Designing a minibinder against an HxlR family transcriptional regulator

The target is an HxlR family transcriptional regulator from Chitinophaga.

Target sequence: MYQKKIPEVLDCGIAVAVKVIGGKWKAWIIDCIRRGVARPSAIHREMEVVNPRIINLHLKELEEMGIVYKEIFAEVPARVEYRLTTVGRSLLPVINVLEQWGNENKEYVNGHHAEYILGNN

Starting binder: GYTEEQIEIIADLAFAKAIEFVADPEQSEEDVEEILSLQEEIVRIEKEGGDYELLLETAERIFAIVKRNQ

Predicted complex (target, then binder):
Amino acid sequence: MYQKKIPEVLDCGIAVAVKVIGGKWKAWIIDCIRRGVARPSAIHREMEVVNPRIINLHLKELEEMGIVYKEIFAEVPARVEYRLTTVGRSLLPVINVLEQWGNENKEYVNGHHAEYILGNN
Amino acid sequence: GYTEEQIEIIADLAFAKAIEFVADPEQSEEDVEEILSLQEEIVRIEKEGGDYELLLETAERIFAIVKRNQ
């Protein structure tokens, strides 16, 4: 009964969470900002192996969803940094649980996938 | 002239504008690629350190591209 419409996405909490942190890189960006790697160019330097266009797009997407925002510090010296919103900070326990599960299961998942790919056919 | 601290702020602002420019689907691919190259240059200059004149020049090139497309 599911239709490809906005109402279905709004009704499913799993789909909302996946929109925010799904894919390879968005959780990593959030983790960078949490750790204080928050200047725009510092994020790019931290994630040097990632295509910079993807980093730019993800930062904009996270900002549009209200997960991060840009702050200009008026103190010494004034600078631009990304910060987590209150909603963005509430994702940190979720990211921690995903990381824990991944670490506990990565050898099984990666080994099983490699056997499947290397299998004949 | 700008102080070193002012140049760092200018570069941060330019980099933030570049992020928005690249994310805009209506911008030309040619300009997006130029902006991406300039972002990579800022990262390199900041990693090597000390070349504030080049940092400012690179930031100003980003602003010029952004301005001509408004």

All structures and changes in binding described here are computed predictions, not measurements.

The first mutant, D12Q/E46L, decreases predicted affinity sharply. In the starting binder, Asp12 on helix 1 and Glu46 on helix 2 both form salt bridges with target Arg39, and Glu46 hydrogen bonds to target Ser41. The mutant has no reliable binding pose. Leaving the arginine without its acidic partners is a likely cause, though the swaps cannot be judged separately.

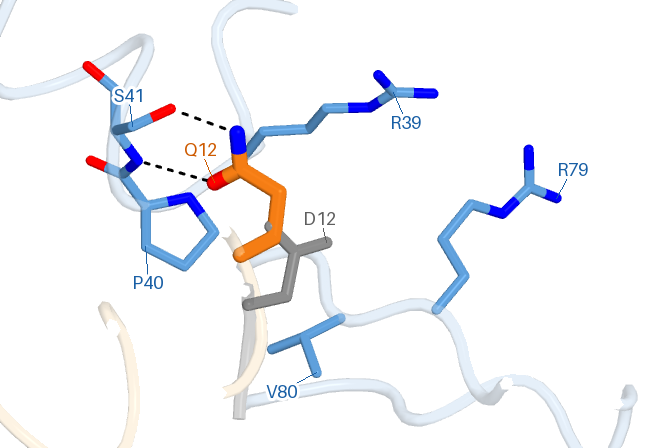
D12Q near target Arg39, Ser41 and Val80, with the old side chain in gray, the new one in orange and target residues in blue. Each close-up shows one of several predicted models, with close polar atoms joined by dashes; some don't hold up in repeat predictions, and the text doesn't count them.

With A16G, again on the starting design, predicted affinity decreases greatly. Binder Ala16 only grazes target Lys70, and the mutant cannot be placed with confidence, so contacts explain little. Glycine's flexibility may destabilize helix 1.

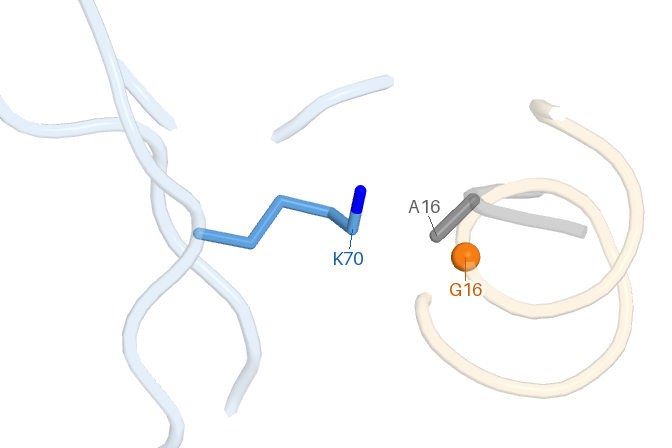
A16G laid onto the earlier pose, beside target Lys70.

A23S decreases predicted affinity. The methyl group of Ala23, on binder helix 1, rests against target Lys60. How the mutant sits is uncertain, but a hydroxyl may be a poorer match for the hydrocarbon stretch of a lysine.

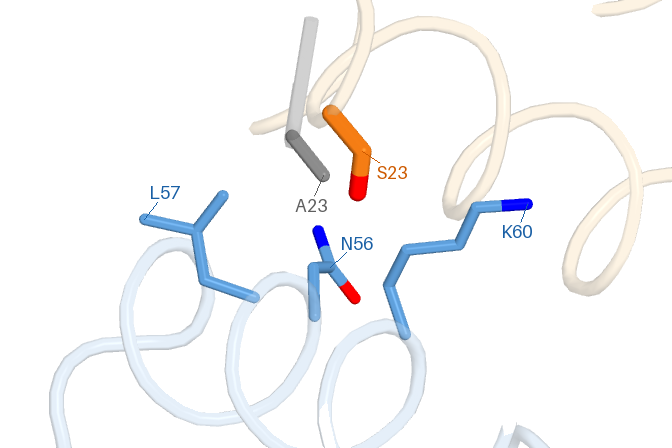
A23S with target Asn56, Leu57 and Lys60.

Swapping in I9E/A16D brings a large decrease in predicted affinity. Binder Ile9 originally lies against target Ala78, and no dependable complex emerges with the new acids. Lost nonpolar contact could be responsible, as could extra negative charge on an already acidic helix.

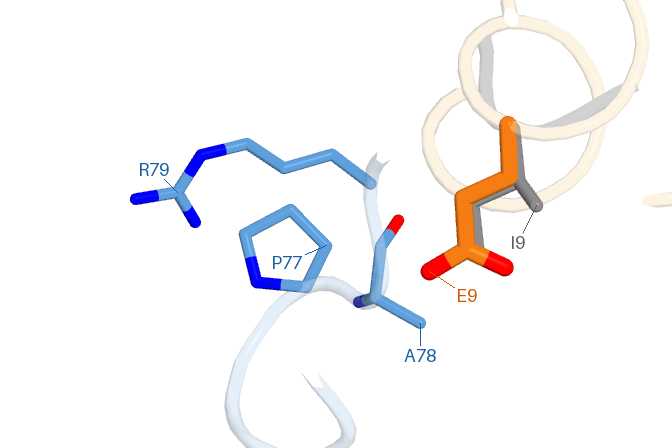
I9E overlaid on the earlier pose, with target Pro77, Ala78 and Arg79.

Predicted affinity decreases steeply with I19F. Binder Ile19, on helix 1, nestles among target Asn56, Leu59 and Tyr82. Phenylalanine is also hydrophobic, yet the mutant finds no convincing fit, which suggests that its rigid ring is too bulky for this site.

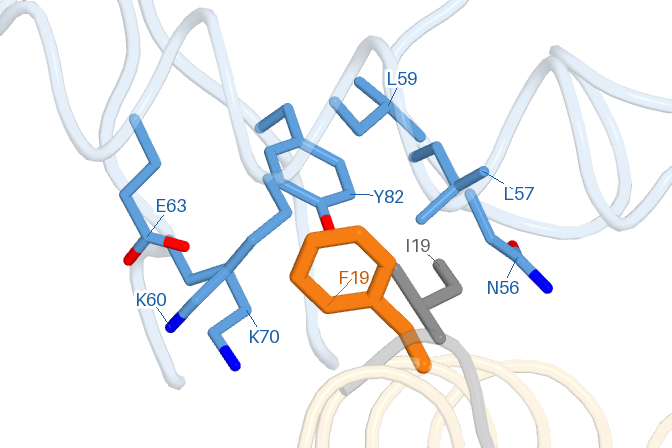
I19F among target Asn56, Leu59, Lys60 and Tyr82.

With L13F/F63I, predicted affinity increases. On binder helix 1, Leu13 only brushes target Val80, while Phe13 makes light contact with target Ala78 as well. Binder position 63, on helix 3, has no lasting contact with the target before or after. These small differences do not explain the gain, and either swap could be behind it. Both are kept in what becomes the best design so far.

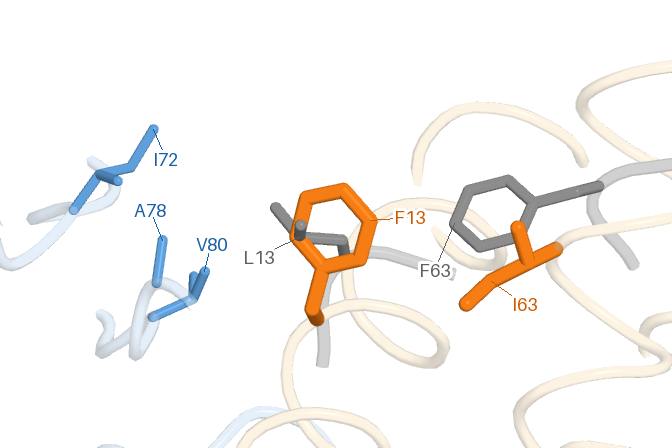
L13F/F63I with target Ile72, Ala78 and Val80.

Repeating I19F on this new background decreases predicted affinity by a wide margin. The fit of Ile19 against target Asn56, Leu59 and Tyr82 again gives way to an uncertain pose, supporting the idea that the site limits side chain size or shape.

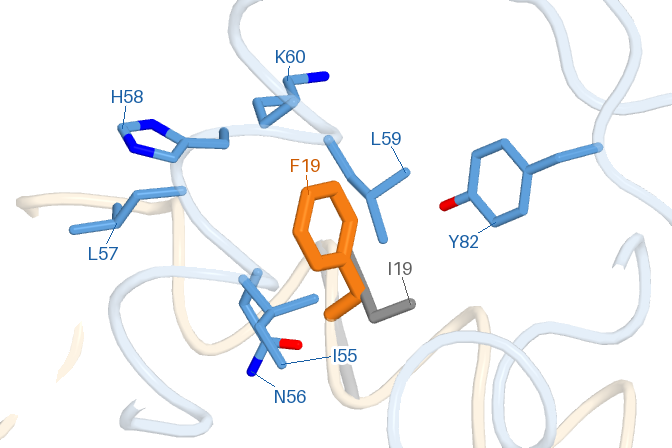
I19F superimposed on the earlier pose, near target Asn56, Leu59 and Tyr82.

I9F increases predicted affinity. In the best design so far, Ile9 on helix 1 lies along target Pro77, Ala78 and Arg79. Phe9 keeps the proline and arginine and trades Ala78 for Glu75 in the same target loop. A broad aromatic face plausibly covers this surface better, since such rings sit well against proline and arginine. The swap is carried forward.

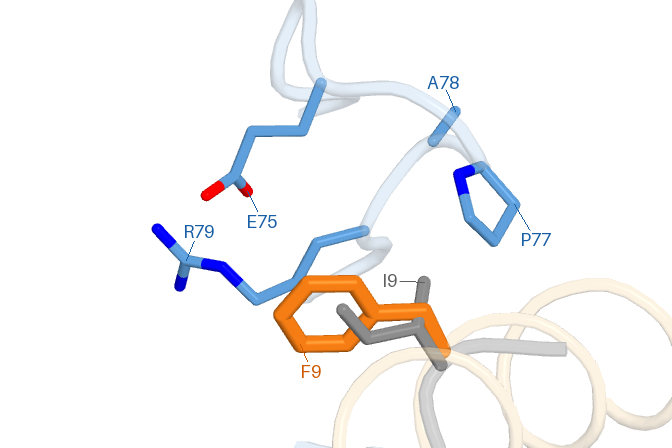
I9F beside target Glu75, Pro77, Ala78 and Arg79.

The charge reversal E20K produces a large decrease in predicted affinity. Binder Glu20, on helix 1, forms salt bridges with target Lys60 and Lys70, although it is also close to target Glu63. The mutant's pose is unresolved, but repulsion from the lysines probably outweighs any attraction to that glutamate.

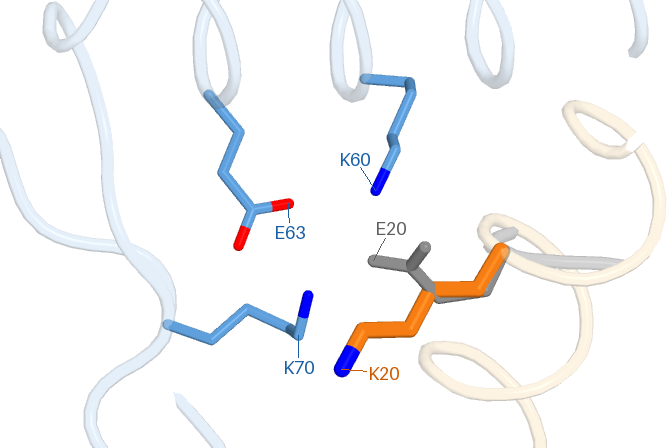
E20K laid onto the earlier pose, with target Lys60, Glu63 and Lys70.

For F9Q/V22L, predicted affinity decreases greatly. The swaps remove the ring that covers target Glu75, Pro77 and Arg79, and enlarge binder Val22, which touches target Asn56 from farther along helix 1. With no trustworthy pose, lost packing and new crowding both remain possible.

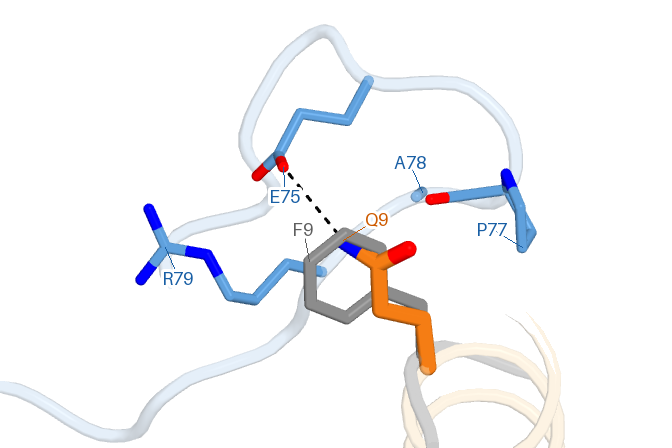
F9Q near target Glu75, Pro77 and Arg79.

Predicted affinity increases with F13Q. Binder Phe13 leans on target Val80, whereas Gln13 hydrogen bonds to the backbone of target Ala78. An amide suits an accessible loop backbone, but the gain could also come from removing a bulky ring one helical turn from binder Phe9. The best design so far now carries I9F/L13Q/F63I relative to the start.

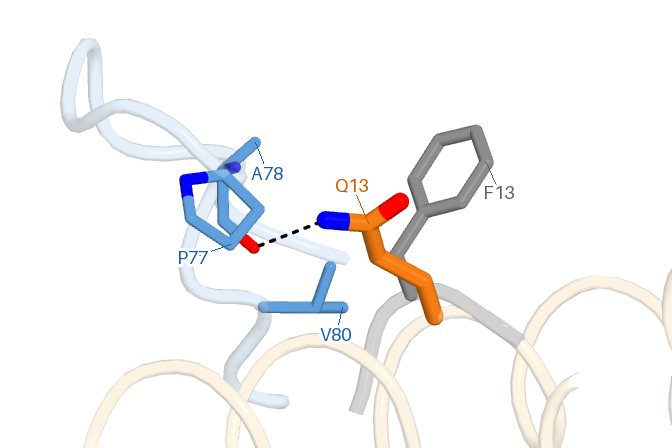
F13Q with target Pro77, Ala78 and Val80.

F9E/D12I decreases predicted affinity sharply. Binder Asp12 sits against target Arg39 and Pro40, forms a salt bridge with the arginine, and hydrogen bonds to the backbone and side chain of target Ser41. Isoleucine cannot supply those polar interactions, while binder Glu9 would replace the ring with an acid near target Glu75. Either could explain why the mutant has no settled pose.

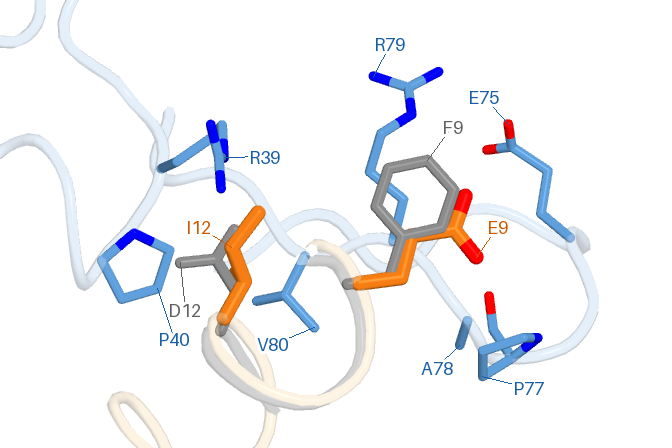
F9E/D12I overlaid on the earlier pose, with target Arg39, Pro40, Glu75, Pro77 and Arg79.

E29R leads to a steep decrease in predicted affinity. Glu29 on binder helix 2 forms a salt bridge with target Arg53. The mutant cannot be positioned reliably, presumably because that attraction becomes repulsion between arginines.

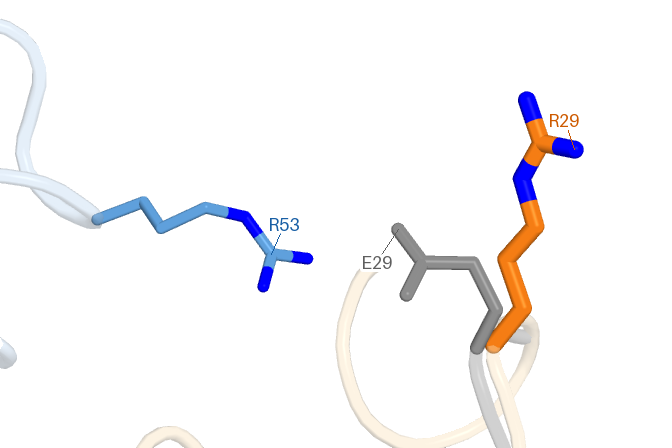
E29R beside target Arg53.

With A18P, predicted affinity decreases greatly. Binder Ala18 has only glancing contact with target Asn56, so there is little direct interaction to lose. Proline lacks the backbone NH needed within a helix, and a distorted helix 1 would account for the absence of a clear pose.

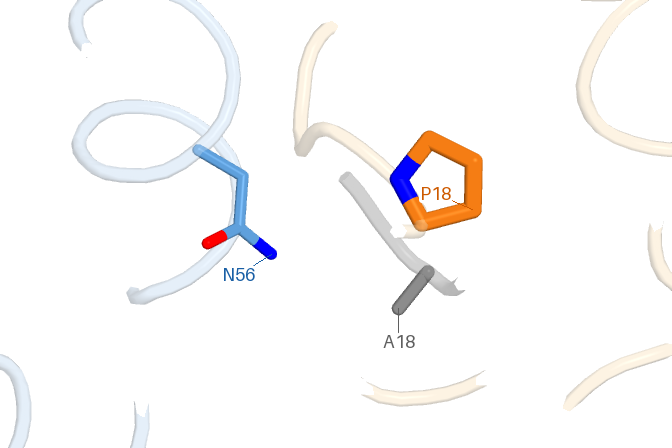
A18P beside target Asn56.

Predicted affinity decreases for Y2F/I19S. Binder position 2 lies in a loop and makes no consistent target contact as either residue. Binder Ser19 still touches target Asn56 and now hydrogen bonds to it, but loses the contacts Ile19 makes with target Leu59 and Tyr82. That lost hydrophobic packing is the likeliest cause, though this mutant does not isolate it.

Contacts also shift elsewhere on helix 1. Binder Gln6 releases target Val76 and Pro77, binder Phe9 exchanges target Glu75 for Ile72 and Ala78, and binder Asp12 gains a hydrogen bond to the backbone of target Val80.

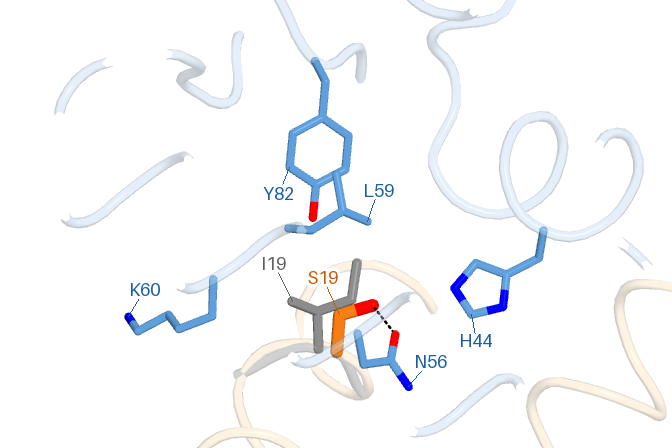
I19S among target Asn56, Leu59 and Tyr82.

Q13I leaves predicted affinity essentially unchanged. Binder Ile13 gives up the hydrogen bond to target Ala78 and rests on target Val80 instead, with the same shifts at binder Gln6, Phe9 and Asp12 as in the previous mutant. The hydrogen bond therefore seems replaceable by other contacts. The best design so far keeps Gln13.

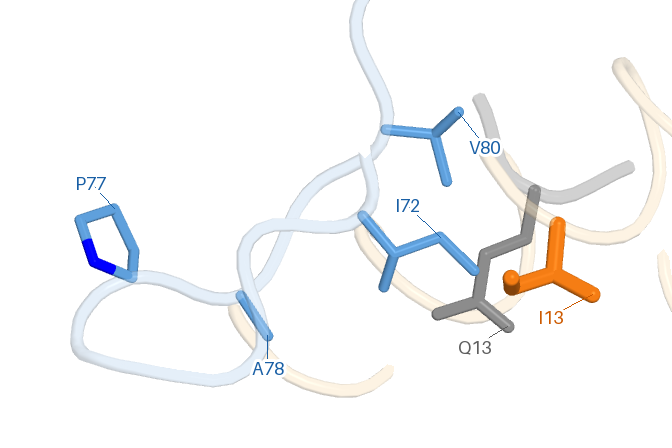
Q13I with target Ile72, Pro77, Ala78 and Val80.

L36A causes a large decrease in predicted affinity. Leu36 on binder helix 2 presses against target Pro52 and Arg53, while alanine keeps no stable contact with either. The salt bridge from binder Glu33 to target Arg53 also disappears, so the leucine may both provide packing and hold the arginine in place.

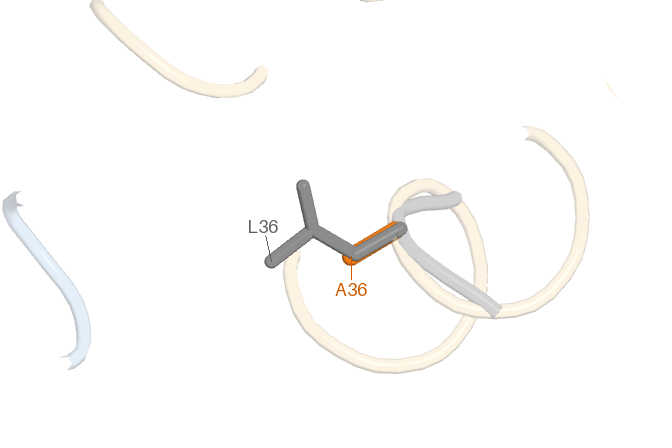
L36A with the old binder laid onto the new pose and no target residue close enough to draw.

Predicted affinity decreases sharply with Q39M. Binder Gln39, on helix 2, hydrogen bonds to target Asn56. Methionine is similar in size but has no amide, and the mutant's placement is uncertain, suggesting that this spot needs a polar partner.

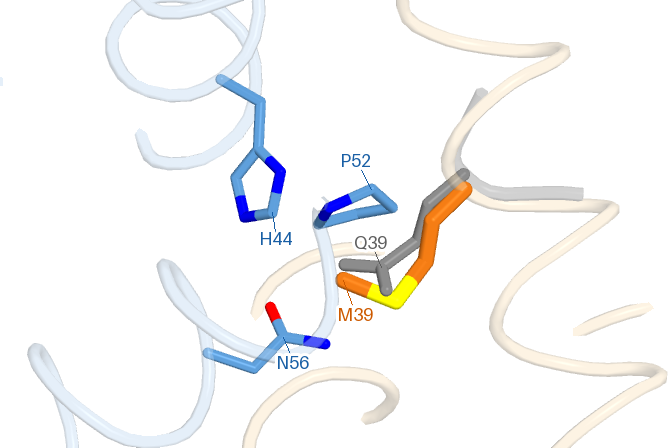
Q39M superimposed on the earlier pose, near target His44, Pro52 and Asn56.

V43Q/K47R decreases predicted affinity greatly. On binder helix 2, Val43 contacts target His44, Arg45 and Glu48, but Gln43 retains only His44. Binder Arg47 preserves the salt bridge to target Glu48 while losing the packing of Lys47 against Arg45 and Glu48. The shifts at binder Gln6, Phe9 and Asp12 recur too. Keeping the charge pair apparently cannot make up for looser packing, though neither swap can be singled out.

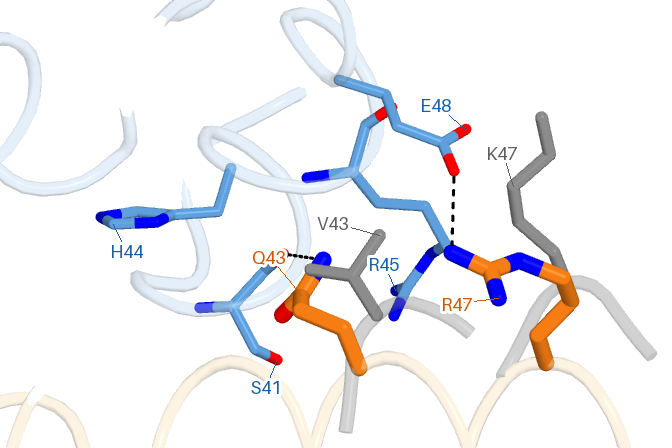
V43Q/K47R with target Ser41, His44, Arg45 and Glu48.

The best design overall is I9F/L13Q/F63I, with a large increase in predicted affinity over the start and a confidently modelled interface.

Final binder: GYTEEQIEFIADQAFAKAIEFVADPEQSEEDVEEILSLQEEIVRIEKEGGDYELLLETAERIIAIVKRNQ

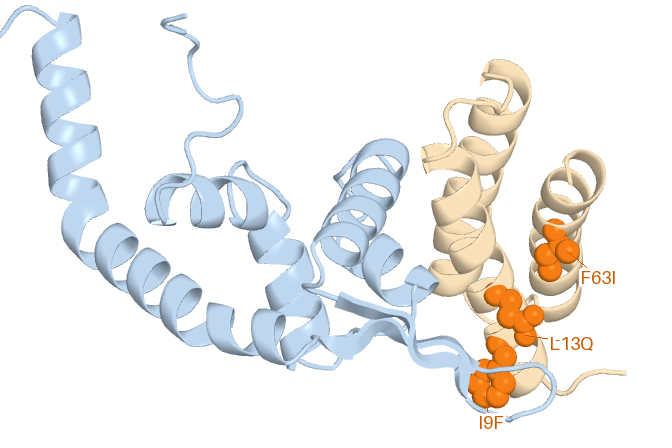
The whole final complex, with the target in pale blue, the binder in pale orange and side chains that differ from the start as orange spheres.

Against this target, the predictions favor an aromatic ring at binder position 9, over target Glu75, Pro77 and Arg79, and either glutamine or isoleucine at binder position 13. They also favor well-fitted aliphatic side chains on the binder: Ile19 against target Leu59 and Tyr82, Ala23 against target Lys60, Leu36 against target Pro52 and Arg53, and probably Val43 against target His44, Arg45 and Glu48. Any contribution from binder Ile63 remains unresolved.

Around that packing, the favored binder meets the target's positive charges with acids: Glu20 for target Lys60 and Lys70, Glu29 for target Arg53 and, judging only from combined swaps, Asp12 and Glu46 for the target patch of Arg39, Ser41 and Arg45. It also keeps the amide of Gln39 for target Asn56. The predictions argue against reversing these charges, putting phenylalanine at binder position 19, shrinking the hydrophobic anchors, or introducing glycine or proline into the middle of helix 1.